Engineer: The target is a cyclic nucleotide-binding domain-containing protein from an Actinomycetes bacterium: MSRKTKLDLLREVNLFALCSDKELKRLESLVDEATVPAGTVLIREGEVGVEAYVIVTGTATVTLAGERVGALGPGDAVGEMSLLDRQGPRSATVTADTELAVFVLEPRSFNKLLDEHPGVSKQMAIALARRLRAAEHAPTF

The starting nanobody, numbered sequentially, is: EVQLVESGGGLVQAGESLRLSCAASGSTYEILQWGWYRQPPGKQREGVAAINIGDYIYYAESVKGRFAISKANAKNTVYLQMNSLRPEDTAVYYCKVEKILGDYWGQGTQVTVSS

Here is the predicted structure of the unmutated complex.
């Protein structure tokens, strides 16, 4: 098992999955790094928030209306839709199971990326279309 | 990032039923699609059933009406109920998970249907 680079982890984020290495290196230069203690609520359902997080190390649990809906690990992102649509409340609660190391993405830095690299917007649109297709259409093999 | 463990395989007689399970662990948030595939002896792996995040389902023609896929999101588990089994259903059955960039496979579980 190899240790993943910052670039590798950013590439694993669904929203950035189709971005080029050049675009990801620019994104890499725009993220902040932070450590979050175990038990911390990173995102609380119903609250308005603007930042997105990418897990570097550790694990977190996603709950919706008190029900567990999934687990997050390295390379997963949460709150990324708030980078695009900042008007809505958070759709789920994210709680650190372990101490987390995270990359923090805030809207200003993100908008700067989109202005400087319009190709990022195209790749994000394709990734979102794939997500939407999977939510609305029957699967294929 | 995602580990898959299949269970429920075994030896049964034609006409009987089996239920396969696939438990996921790791990065299980935002899985786009769960699938069951099988590899019959001496043949290439083929798709059997799939269910996506929108709960849309697809079955291979050879199993339609006999097999049913379902998922339990709270347990991060997908199931394949196999009814009216036939000898031609004999295969190693694999669970697959699809995320936007990555596909993840289980180790497989043997299903053998005797006549």
């Amino acid at each position: 098992m190899s240790r993943k680079t910052k670039l590798d982890l950013l590439r694993e984020v669904n929203l950035f999955a189709l971005c080029s290495d050049k675009e990801l290196k620019r994104l890499e230069s725009l993220v902040d790094e932070a450590t979050v203690p175990a038990g911390t609520v990173l995102i609380r359902e119903g609250e308005v928030g603007v930042e997105a997080y990418v897990i570097v190390t550790g694990t977190a649990t996603v709950t919706l209306a008190g029900e567990r809906v999934g687990a997050l690990g390295p390379g997963d992102a949460v709150g990324e839709m708030s980078l695009l649509d900042r008007q809505g409340p958070r759709s789920a609660t994210v709680t650190a199971d372990t101490e987390l190391a995270v990359f923090v993405l805030e809207p200003r830095s993100f908008n700067k990326l989109l202005d400087e690299h319009p190709g990022v917007s195209k790749q994000m649109a394709i990734a979102l279309a794939r997500r939407l297709r999977a939510a609305e259409h029957a699967p294929t093999f | 990032e995602v580990q898959l463990v299949e269970s429920g395989g075994g030896l049964v007689q034609a006409g009987e039923s089996l239920r396969l399970s696939c438990a996921a662990s790791g990065s299980t948030y935002e899985i786009l699609q769960w699938g069951w595939y099988r590899q019959p002896p001496g043949k290439q792996r083929e798709g059997v059933a799939a269910i996506n995040i929108g709960d849309y389902i697809y079955y291979a023609e050879s199993v339609k009406g006999r097999f049913a896929i379902s998922k339990a999101n709270a347990k991060n588990t997908v199931y394949l109920q196999m009814n009216s089994l036939r000898p031609e259903d004999t295969a190693v059955y694999y669970c697959k998970v699809e995320k936007i960039l990555g596909d993840y496979w289980g180790q497989g579980t043997q299903v053998t249907v005797s006549s």

Analyst: All structures and effects on binding here are computed estimates, not measurements.

Engineer: The first trial is Y58->I in the binder's CDR2, where tyrosine rests against target P139 and F141. Would that be an upgrade?

Analyst: Yes, a predicted upgrade, and it carries forward. Isoleucine keeps both contacts and adds target T140, so a branched, nonpolar side chain seems to suit this loop.

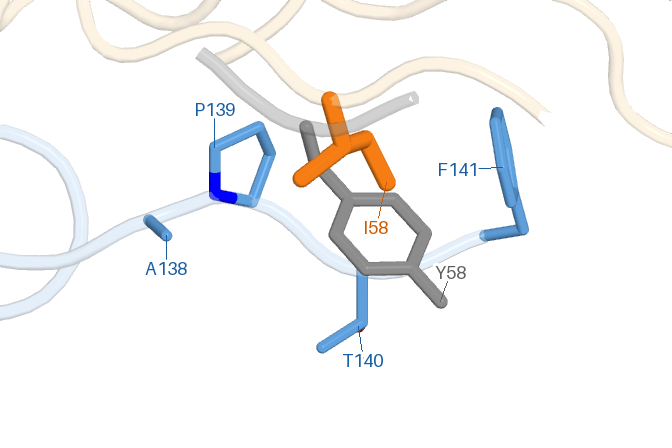
Y58->I beside target A138 to F141, with the old side chain gray, the new one orange and target residues blue. Dashes in these pictures mark polar contacts in a single prediction; the text follows the consensus of the predictions, so the two can differ.

Engineer: Next come Y29->H in CDR1 and G54->E in CDR2. The tyrosine lies against target V62 and L72; the glycine grazes A134 and A135. Improvement or regression?

Analyst: A large predicted regression, with no reliable pose. Both put more polar groups near nonpolar surfaces, but either could be responsible.

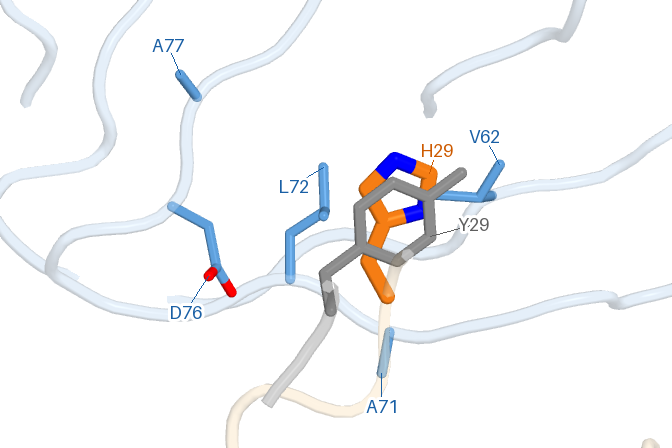
Y29->H with target V62, A71, L72, D76 and A77.

Engineer: Take T28->L, at a CDR1 residue that only brushes target A71. Does binding drop?

Analyst: Yes, predicted binding drops sharply, and the binder cannot be placed with confidence. So light a contact doesn't explain that; threonine may help shape CDR1.

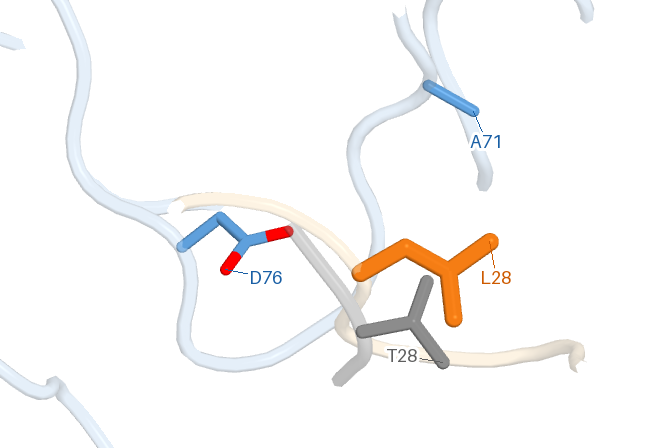
T28->L with target A71 and D76.

Engineer: Binder E30 sits near the like-charged target E80, while binder Y56 contacts E136 to A138 and hydrogen-bonds to E136's backbone. Would E30->L with Y56->G loosen the hold?

Analyst: Yes, the modelled hold loosens. Leucine meets target R131, but glycine merely skims P139. Losing the ring's contacts may outweigh relieving the repulsion, though neither mutation is isolated.

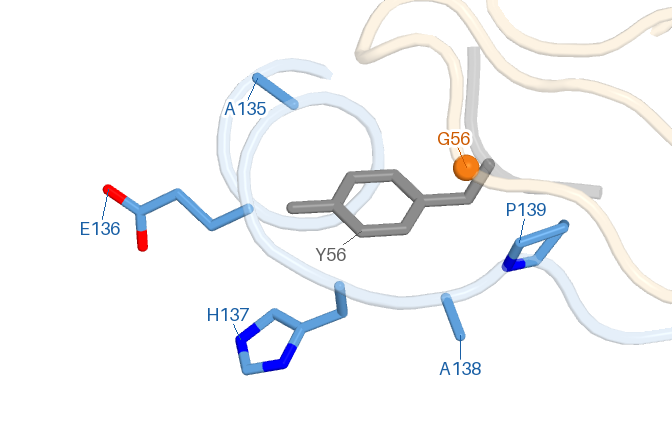
Y56->G with target A135 to P139.

Engineer: How does G26->S with Y59->F compare with the best design so far? The CDR1 glycine has no steady partner, and the CDR2 tyrosine hardly reaches target F141.

Analyst: It is predicted to outperform it, so both stay. Serine hydrogen-bonds to target D76, as does binder S27's backbone, while F59 remains peripheral. Binder Y29 leaves target V62 and L72, and framework A74 meets target R68. A repositioned CDR1 may help, but the credit can't be divided.

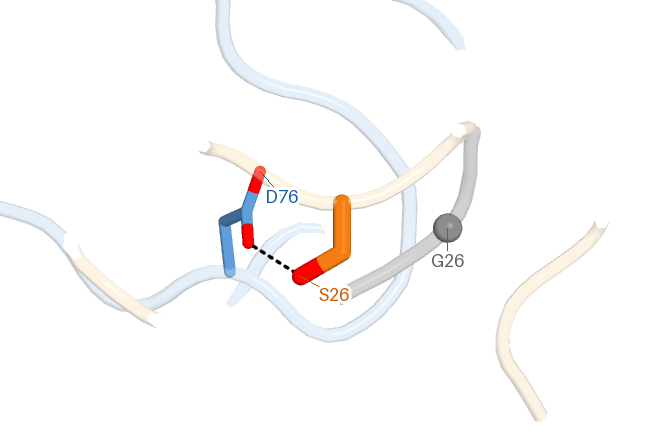
G26->S with target D76, the old binder laid onto the new pose.

Engineer: Suppose we swap in Y29->D and I57->V. Y29 now hydrogen-bonds to target V69's backbone and, through its own backbone, to R131; I57 grazes P139. An upgrade?

Analyst: No, a steep predicted downgrade, without a trustworthy pose. Aspartate removes a large ring and brings negative charge near target E12 and D76, a plausible cause, although valine may contribute.

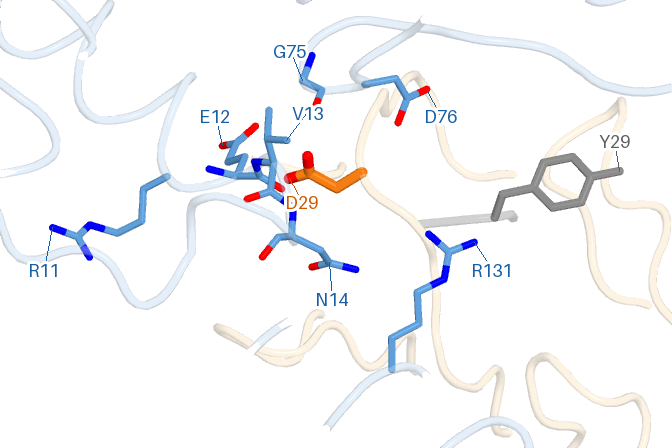
Y29->D laid onto the earlier pose, with target R11 to N14, G75, D76 and R131.

Engineer: Is S27->G with A50->V an improvement or a regression? The serine's backbone bonds to target D76, and the CDR2 alanine sits against P139.

Analyst: A severe regression in the prediction, and no pose is convincing. Glycine might make CDR1 too flexible, or valine might crowd the proline.

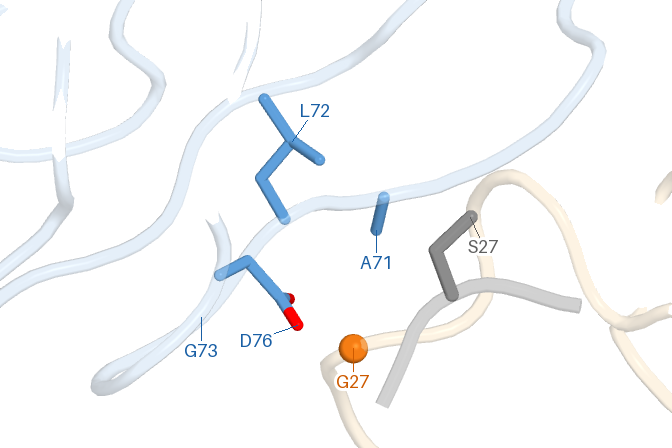
S27->G with target A71, L72, G73 and D76.

Engineer: Binder N52 touches target P139 and hydrogen-bonds to the backbones of A134 and H137; I53 covers R131, A134 and A135. Does binding drop with N52->G and I53->Y?

Analyst: Yes, computed binding falls heavily, leaving the pose uncertain. Glycine cannot make those side-chain bonds, and tyrosine may be too bulky against the helix. Either could suffice.

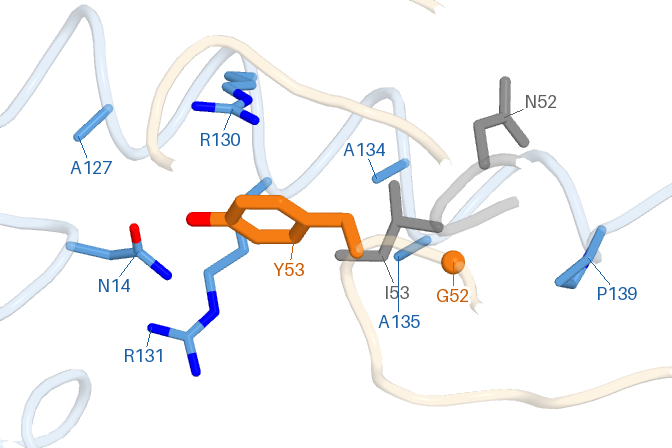
N52->G and I53->Y with target N14, A127, R130, R131, A134, A135 and P139.

Engineer: Binder E30 now hydrogen-bonds to target N14 and still lies near E80. Would E30->W loosen the hold?

Analyst: No, the predicted hold is about unchanged, so E30 stays. Tryptophan nestles against target N14, L15, A127, L128 and R131. That packing may just offset the hydrogen bonds lost by binder residues 26, 29 and 30.

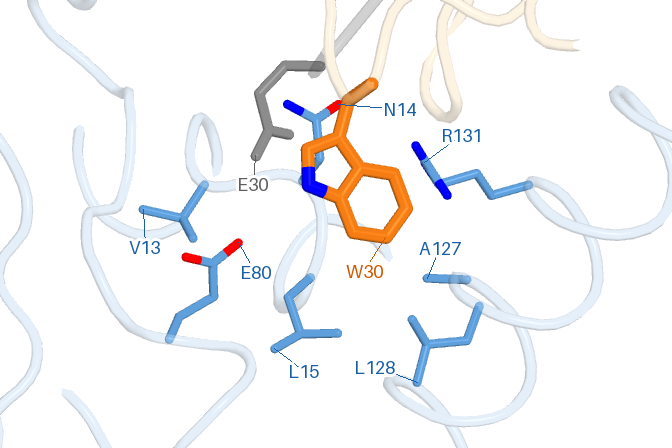
E30->W with target V13 to L15, E80, A127, L128 and R131.

Engineer: How does E30->W compare when joined by L101->R? That CDR3 leucine leans on target R11 and A17.

Analyst: The pair beats the best design so far in predicted affinity, and both carry forward. Tryptophan packs as before; arginine keeps leucine's contacts and hydrogen-bonds to A17's backbone. Since tryptophan alone is neutral, arginine appears to tip the balance here, perhaps through that bond, despite the like-charged R11 nearby.

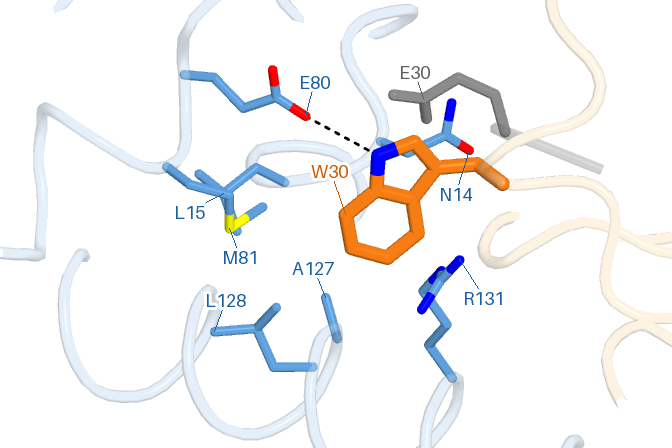
E30->W with target N14, L15, E80, M81, A127, L128 and R131.

Engineer: Binder Y56 now rests on target H137 and A138. Would Y56->I be an upgrade?

Analyst: No, the prediction is more of a wash, so tyrosine stays. Isoleucine trades H137 for P139 and keeps A138, suggesting the ring is dispensable.

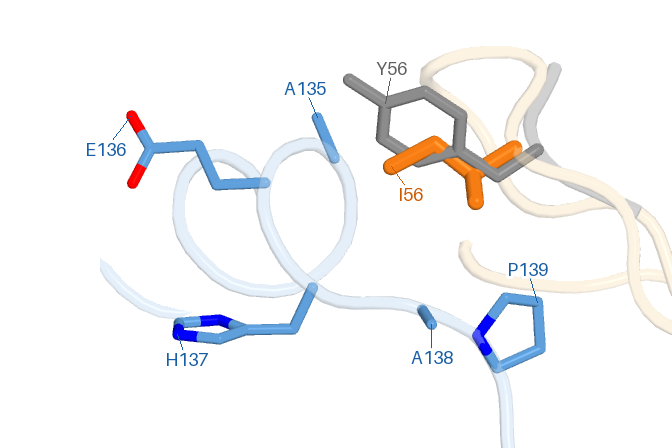
Y56->I with target A135 to P139.

Engineer: And I58->L, where isoleucine spans target P139, T140 and F141? Improvement or regression?

Analyst: Neither; it is predicted to perform on par, and isoleucine remains. Leucine touches the same residues, so the exact branching probably matters little.

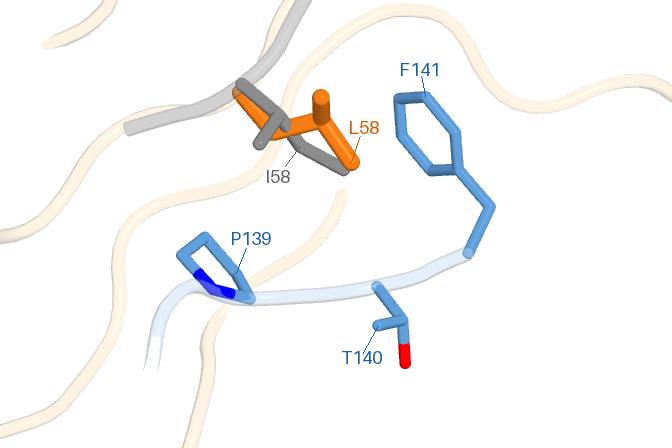
I58->L with target P139, T140 and F141.

Engineer: Judge Y56->L, again replacing the ring against target H137 and A138. Does binding drop?

Analyst: No, modelled binding holds steady, and the mutation isn't kept. Leucine preserves both contacts, apparently covering this loop about as well.

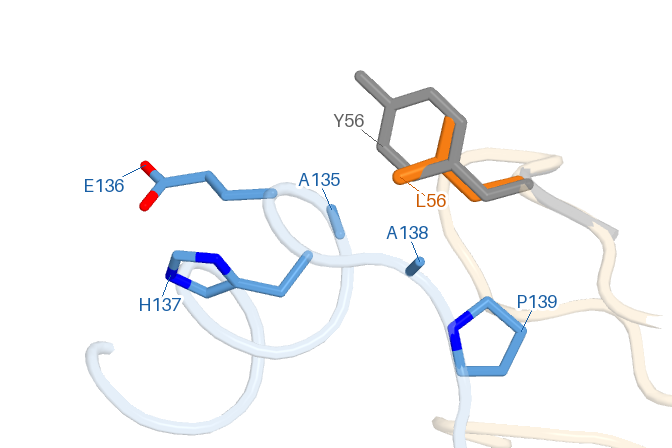
Y56->L with target A135 to P139.

Engineer: Would W30->L loosen the hold? The tryptophan sits among target N14, L15, A127, L128 and R131.

Analyst: Yes, the predicted hold loosens greatly. Leucine abandons those partners for target D76, and binder I100 loses target R130. It seems to offer neither tryptophan's broad packing nor glutamate's hydrogen bonding.

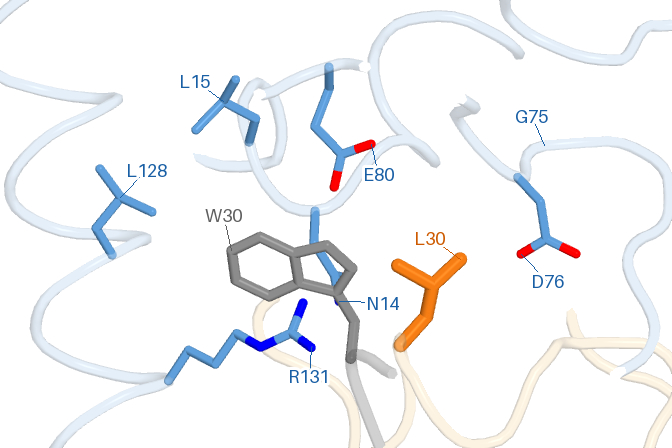
W30->L with target N14, L15, G75, D76, E80, L128 and R131.

Engineer: How does Y29->F with Y56->R compare? Y29 lies against target R131 and bonds to it through its own backbone; Y56 touches H137 and A138.

Analyst: Its predicted affinity closely matches the best design so far, and neither is adopted. Phenylalanine keeps both interactions with R131, suggesting the hydroxyl is unnecessary. Arginine contacts target E136, A138 and P139 and bonds to E136's backbone, while binder R101 loses its packing against A17.

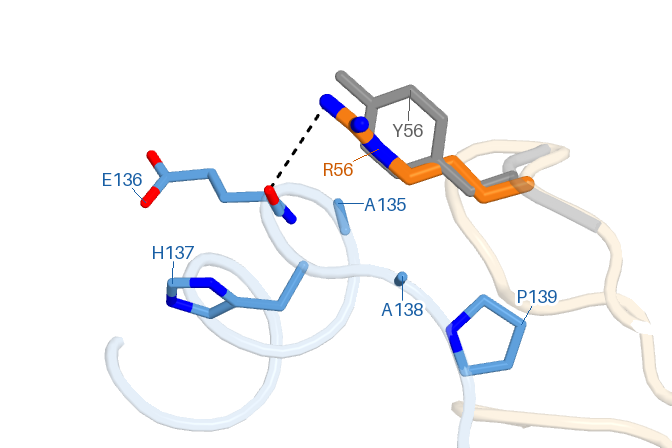
Y56->R with target A135 to P139.

Engineer: Which design is best overall?

Analyst: The one carrying G26->S, E30->W, Y58->I, Y59->F and L101->R. It is predicted to bind far better than the start, with a moderately confident interface: EVQLVESGGGLVQAGESLRLSCAASSSTYWILQWGWYRQPPGKQREGVAAINIGDYIIFAESVKGRFAISKANAKNTVYLQMNSLRPEDTAVYYCKVEKIRGDYWGQGTQVTVSS

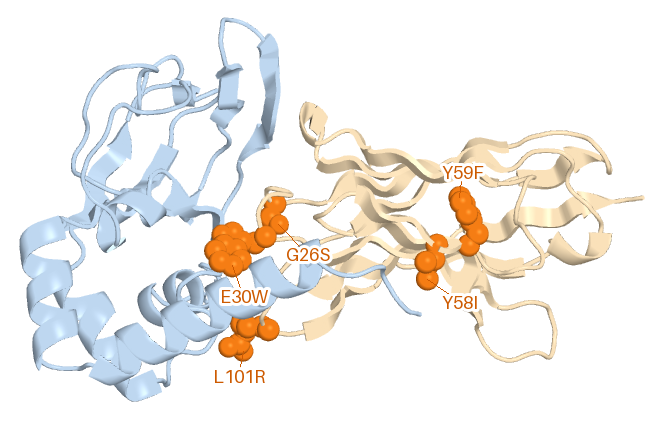
The final complex, target pale blue and binder pale orange, with mutated side chains as orange spheres.

Engineer: What does this target want from a binder?

Analyst: The predictions favor tryptophan at binder position 30, between target L15 and L128, paired with arginine at 101 reaching A17's backbone. They favor an aromatic residue at 29 against target R131, and isoleucine or leucine at 58 along P139 to F141. Binder N52 bonds to the target's backbone, while I53 and I100 supply nonpolar contact with the helix. Position 56 accepts several sizeable side chains.

They disfavor leucine at 28 or 30. Less certainly, because these come in pairs, avoid histidine or aspartate at 29, glycine at 27, 52 or 56, and larger residues at 50, 53 or 54.